Shaping a minibinder against RbcX

RbcX is a cyanobacterial chaperone that helps assemble Rubisco. The site considered here is mostly helical and mixes hydrophobic patches with polar and charged side chains. The binder has 81 residues, with an opening loop and two helices facing the site.

Target sequence: MDIKRSTKSISSMLINFLTYEAVKTVHEQLLETDRLKALWFNQFSTREKIQNGELYIKELLEVHQDLAFRIMTVREHLANEILDFIPEMTRTGIQQSNMQLRCQHLDRIMTTQASEGYAECENLEPELEITADEPEGDRAST

Starting binder: DDDDNNIFGSPEIEEEFYNKVKKKYELISEALENLDDDDDDDDDELRAAYRLALRALRIILRRLRKQIRKQRRKEEERRRR

The two are predicted to dock like this:
Amino acid sequence: MDIKRSTKSISSMLINFLTYEAVKTVHEQLLETDRLKALWFNQFSTREKIQNGELYIKELLEVHQDLAFRIMTVREHLANEILDFIPEMTRTGIQQSNMQLRCQHLDRIMTTQASEGYAECENLEPELEITADEPEGDRAST
Amino acid sequence: DDDDNNIFGSPEIEEEFYNKVKKKYELISEALENLDDDDDDDDDELRAAYRLALRALRIILRRLRKQIRKQRRKEEERRRR
Repeated sequence: MDIKRSTKSISSMLINFLTYEAVKTVHEQLLETDRLKALWFNQFSTREKIQNGELYIKELLEVHQDLAFRIMTVREHLANEILDFIPEMTRTGIQQSNMQLRCQHLDRIMTTQASEGYAECENLEPELEITADEPEGDRAST
Repeated sequence: DDDDNNIFGSPEIEEEFYNKVKKKYELISEALENLDDDDDDDDDELRAAYRLALRALRIILRRLRKQIRKQRRKEEERRRR
């Protein structure tokens, strides 16, 4: 087994595990605050989708960006909270992946806004996401 | 199309993660054991990388086992009452 491939495989497993933990945490919170959203979130989160945490977040960004940002924030918090129990490379990998996913999502919004009349933009509130920049939703950062 | 199987709080999903991680752990542990038999000093970086990988996988396994035990206790409590 190639060492570089083994190291990437381990980091991917840790990231997938922490993503699953974050999804479970957010779902438990939704059960207490918004049962309809929790039901939808449960239906979205199939066994097949959760197999790849990065792809799961990518797909969630397309249909519910607030939950996707929330999951990215929670998994980063979990990685920092259990720092003593995970390699530093996995923590850095989550931070880099979160930044890359945010940048890719912003690029998609910017390209969509530039190329079309944005009838669909009224369905999402893209200016909130652009101004929110960071995953702070209603964290009272204003 | 999409199976709308619920993954939240499912011990089956956590056991699947556990088994996948355990299988990887065993493969890397065997690879490290083979390196130790060779007595090759040039492999010290490879050995260190494998030991780091095993430590990471051990962390995942310990956490998954704790979660599976927690879920089995909740199921047992529901069955009793």

All structures and outcomes here come from computation, and none has been measured in an experiment.

At the start, the binder's opening loop and first helix lie against target Tyr20, Lys24, Arg47 and their neighbors. Its second helix runs past target Ile3, Ile10, Leu14, Phe17, Phe85 and Pro87. Each round makes one or more swaps in the template, the best design so far, and is judged against it.

Round 1 tries F8Y, which is computed to be unfavorable. Binder Phe8, in the opening loop, nestles among target Val23, Lys24, His27, Phe41, Asn42 and Ser45. Tyrosine adds only a hydroxyl, yet the complex can no longer be modelled with confidence. A polar tip may be hard to accommodate in these partly hydrophobic surroundings.

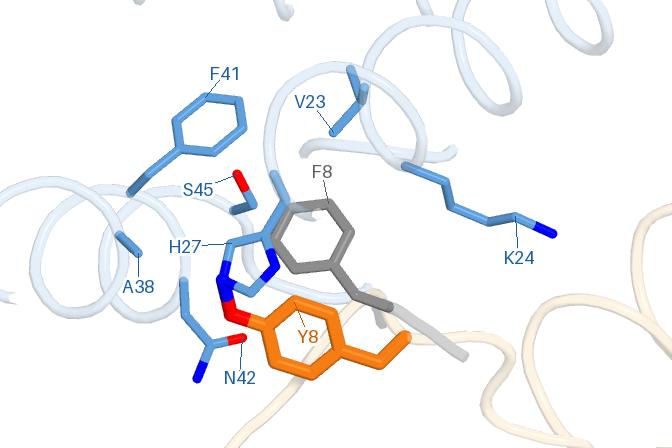
F8Y, with the old side chain in gray, the new one in orange and target residues, including Val23, Lys24, His27 and Phe41, in blue. In every panel, a dashed line is a polar contact in that particular model; the text goes by what most predictions agree on, which may be fewer bonds.

Round 2, N5T, is computed to be neutral. Binder Asn5, in the same loop, only grazes target Asn42 and Arg47. Threonine makes a backbone hydrogen bond to Asn42, and binder Phe17 picks up target Gln51, but these additions bring no clear benefit and the template stays.

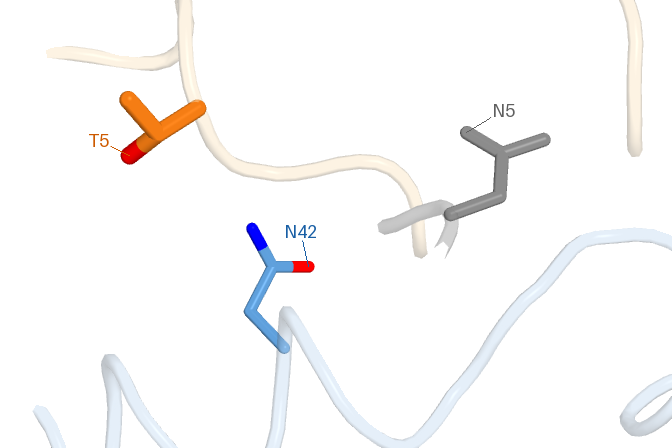
N5T beside target Asn42, with the old binder overlaid on the new pose.

In round 3, N5D also makes no real computed difference. Aspartate gives up the faint contacts of Asn5 and finds no lasting partner. This position appears to contribute little.

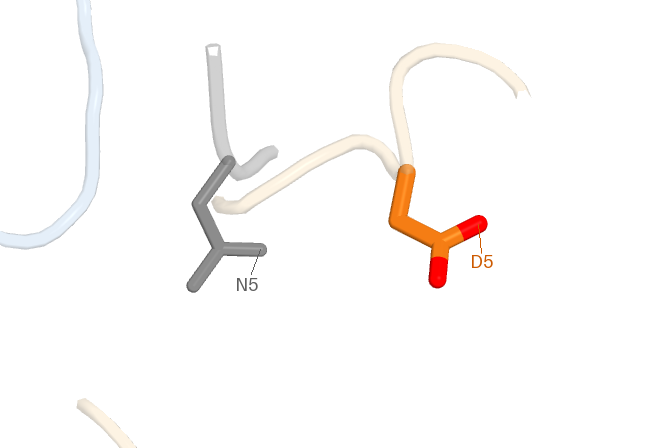
N5D, with the old binder overlaid on the new pose and no target residue near enough to draw.

Round 4 combines E16D+A48R, and the pair is computed to be favorable. On the first helix, the shorter Asp16 keeps the salt bridge that Glu16 makes with target Arg47. Position 48, on the second helix, has no stable target contact as alanine or arginine. Elsewhere, binder Phe17 now meets target Phe17, and binder Lys24 reaches target Ile10. The binder may sit a little more closely, but neither swap can be credited alone. Both enter the template.

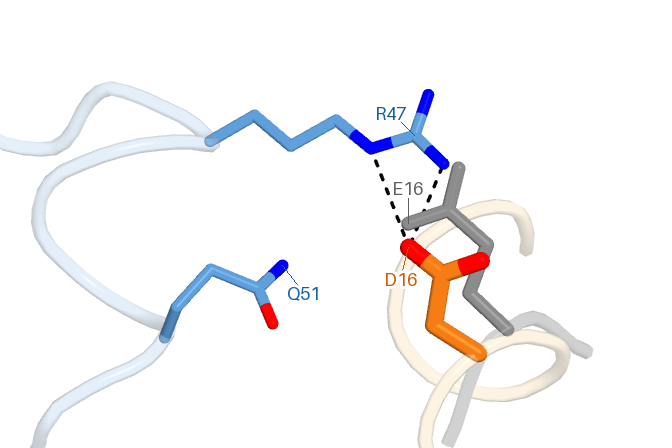
E16D with target Arg47 and Gln51.

Round 5 brings E14F, computed to be strongly unfavorable. Binder Glu14, on the first helix, rests against target Tyr20, hydrogen bonds to it and forms a salt bridge with target Lys24. A phenyl ring can supply neither polar interaction, which probably explains why no reliable binding arrangement emerges.

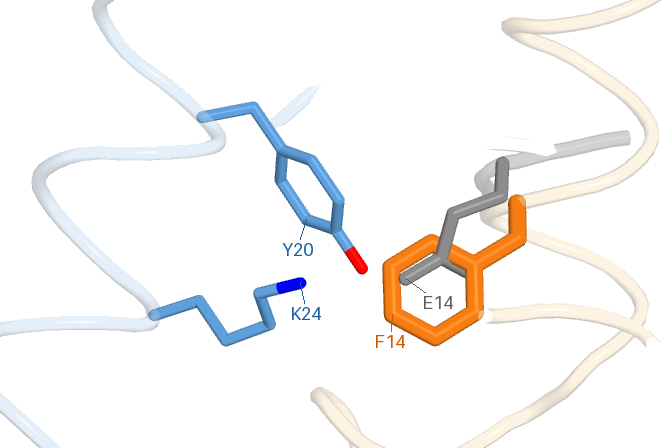
E14F with target Tyr20 and Lys24.

E14R, in round 6, is computed to be highly unfavorable too, and again leaves the binder's placement uncertain. Arginine can hydrogen bond, but it would bring a positive charge toward target Lys24. Both replacements lack the carboxylate of Glu14, suggesting that this spot needs an acid.

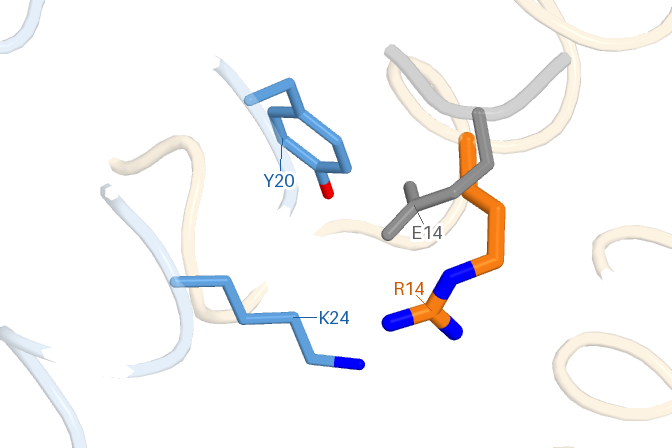
E14R with target Tyr20 and Lys24.

For round 7, F17A+A53G, the computed effect is unfavorable. Binder Phe17, on the first helix, lies against target Asn16, Phe17 and Tyr20, while binder Ala53, on the second, brushes target Ile10 and Pro87. The variant has no dependable model of the complex. Removing the ring sacrifices packing surface, and glycine tends to loosen a helix, so either swap could be responsible.

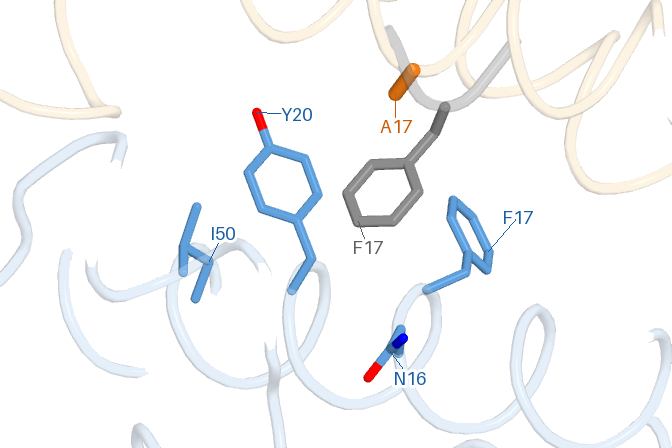
F17A with target Asn16, Phe17, Tyr20 and Ile50.

Round 8 tests L52Q, and the computed result is essentially unchanged. Leu52, on the binder's second helix, leans on target Pro87. Glutamine instead lies against target Ile86 and hydrogen bonds to its backbone, while binder Asp16 loses its salt bridge with target Arg47. Gains and losses may cancel, and leucine is retained.

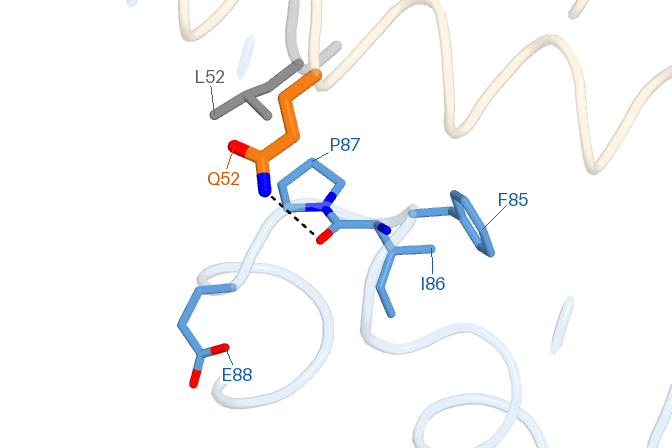
L52Q with target Phe85, Ile86, Pro87 and Glu88.

In round 9, A53Q is computed to be favorable. Where binder Ala53 hardly reaches target Ile10 and Pro87, glutamine settles against Ile10 and hydrogen bonds to target Ser6 and Thr7. Its chemistry seems well matched to this spot, with methylene groups for the hydrophobic neighbor and an amide for the hydroxyls. Gln53 joins the template.

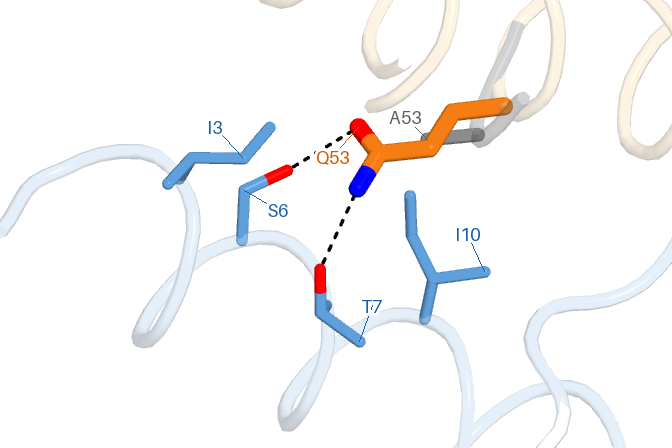
A53Q with target Ile3, Ser6, Thr7 and Ile10.

Round 10 pairs N6R+I13K, with a strongly unfavorable computed outcome. Binder Asn6, in the loop, touches target Asn42, and binder Ile13, on the first helix, sits among target Tyr20, Arg47 and Ile50. After the swaps, the prediction cannot place the binder with any certainty. Lysine would put a positive charge beside Arg47 and remove branched hydrophobic packing, though Arg6 may share the blame.

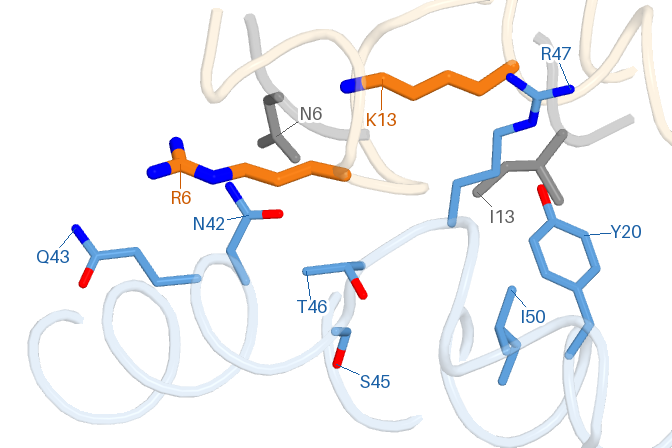
N6R+I13K with target residues including Tyr20, Asn42, Arg47 and Ile50.

The swap in round 11, I60L, is computed to be neutral. On the second helix, either isomer covers target Leu14 and Phe17, although binder Arg55 loses touch with target Phe85. This patch seems to accept an aliphatic side chain with either branching pattern. The template keeps isoleucine.

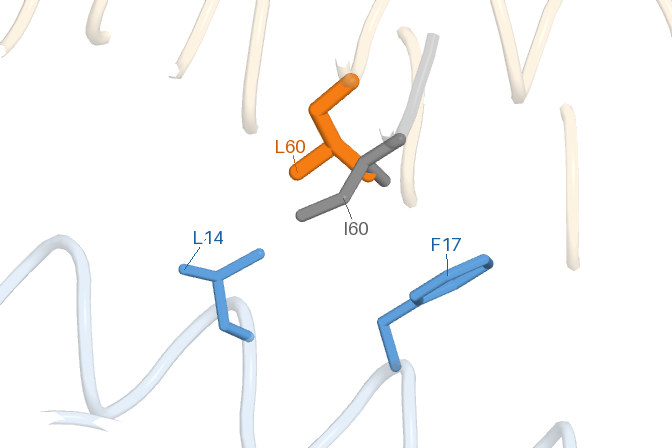
I60L with target Leu14 and Phe17.

Round 12 makes I13D, which is computed to be very unfavorable. Aspartate keeps none of binder Ile13's packing against target Tyr20, Arg47 and Ile50. The loss spreads along the helix: binder Glu12 and Asp16 lose their salt bridges to Arg47, and Glu14 no longer rests on Tyr20. A new contact between binder Ile59 and target Ile82 does not compensate. Even a charge complementary to Arg47 is a poor substitute, so hydrophobic bulk at position 13 probably holds its neighbors in place.

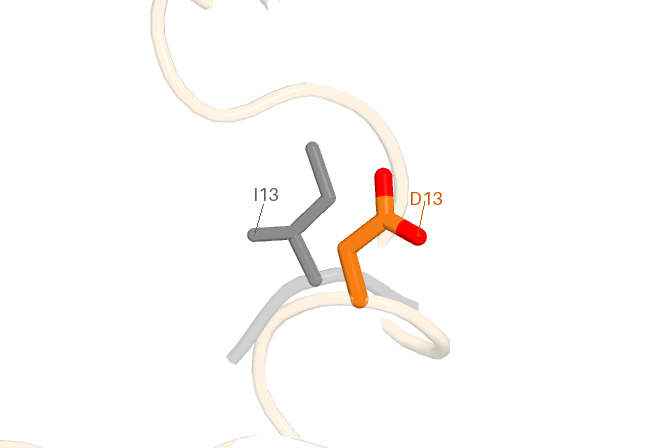
I13D, with the old binder overlaid on the new pose and no target residue within drawing range.

With D16N in round 13, the computed outcome hardly moves. Asparagine drops the salt bridge to target Arg47 and only skims target Gln51. Binder Lys20 loses its hydrogen bond to Gln51, while binder Leu27 gains contact with target Met1. As in round 8, this particular salt bridge looks dispensable, but Asp16 stays.

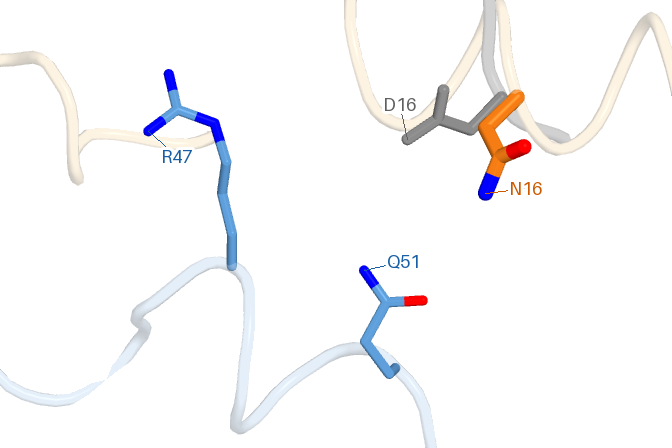
D16N with target Arg47 and Gln51.

Round 14 introduces A56I, computed to be favorable. Binder Ala56, on the second helix, makes only glancing contact with target Phe85 and Ile86, whereas isoleucine packs against target Pro87. The larger hydrophobic side chain likely fills space that alanine leaves open. Ile56 is carried into the template.

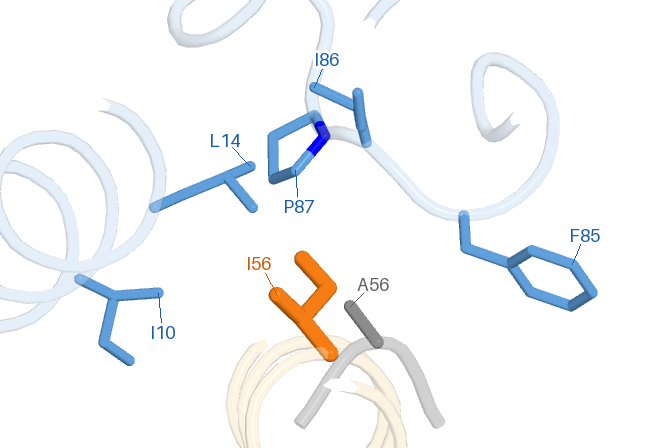
A56I with target Ile10, Leu14, Phe85, Ile86 and Pro87.

Round 15 applies F8Y to the current template, and it is computed to be unfavorable here as well. This time the contacts can be compared. Binder Phe8 lies against target Val23, Lys24 and His27, while tyrosine keeps Lys24 and His27 but loses Val23. The hydroxyl may draw the ring away from its hydrophobic partner, a reading consistent with round 1.

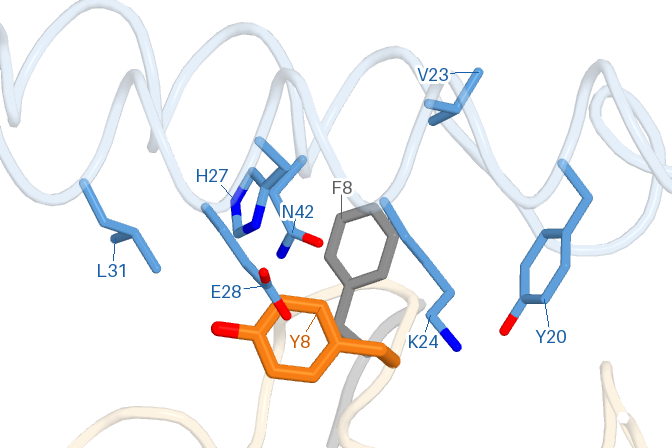
F8Y with target residues including Val23, Lys24, His27 and Glu28.

In round 16, the computed effect of K24F is unfavorable. Binder Lys24, on the first helix, hydrogen bonds to target Ser9 and lies along target Met13. Phenylalanine spreads over target Met1, Ser6, Ser9, Ile10 and Met13 but cannot make that hydrogen bond. Broader contact apparently does not repay the loss of a polar partner for Ser9.

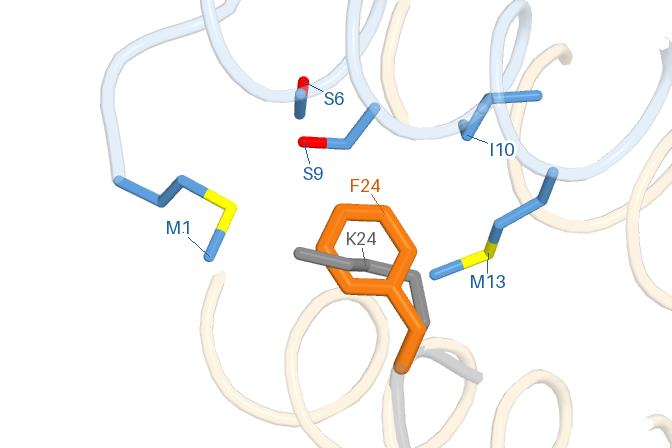
K24F with target Met1, Ser6, Ser9, Ile10 and Met13.

The best design overall carries E16D+A48R+A53Q+A56I. It is computed to be far more favorable than the starting binder, and its interface is predicted with confidence.

Final binder: DDDDNNIFGSPEIEEDFYNKVKKKYELISEALENLDDDDDDDDDELRRAYRLQLRILRIILRRLRKQIRKQRRKEEERRRR

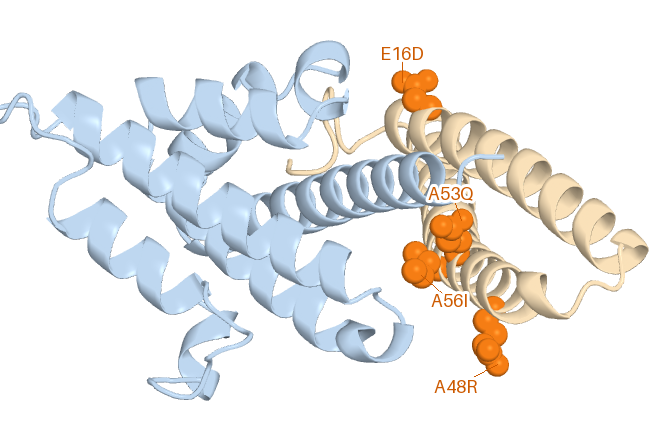
The whole final complex, with the target in pale blue, the binder in pale orange and side chains that differ from the start as orange spheres.

Around target Tyr20, the predictions favor hydrophobic anchors supported by well-placed charge. Binder position 8 prefers phenylalanine against target Val23, position 13 a hydrophobic side chain such as isoleucine among target Tyr20, Arg47 and Ile50, and position 14 glutamate for target Tyr20 and Lys24. Binder Phe17 also packs here, though it is never tested alone. Further along, binder Lys24 offers target Ser9 a hydrogen bond that seems worth keeping.

On the second helix, the predictions favor side chains that reach the target and match its chemistry: glutamine at 53 for target Ser6, Thr7 and Ile10, isoleucine at 56 for target Pro87, and isoleucine or leucine at 60 for target Leu14 and Phe17. Binder positions 5, 16 and 52 tolerate the polar alternatives tried. The changes to avoid, according to the predictions, are a hydroxyl on the ring at 8, a charge in place of Ile13, an aromatic or basic residue at 14, and phenylalanine in place of the binder's Lys24.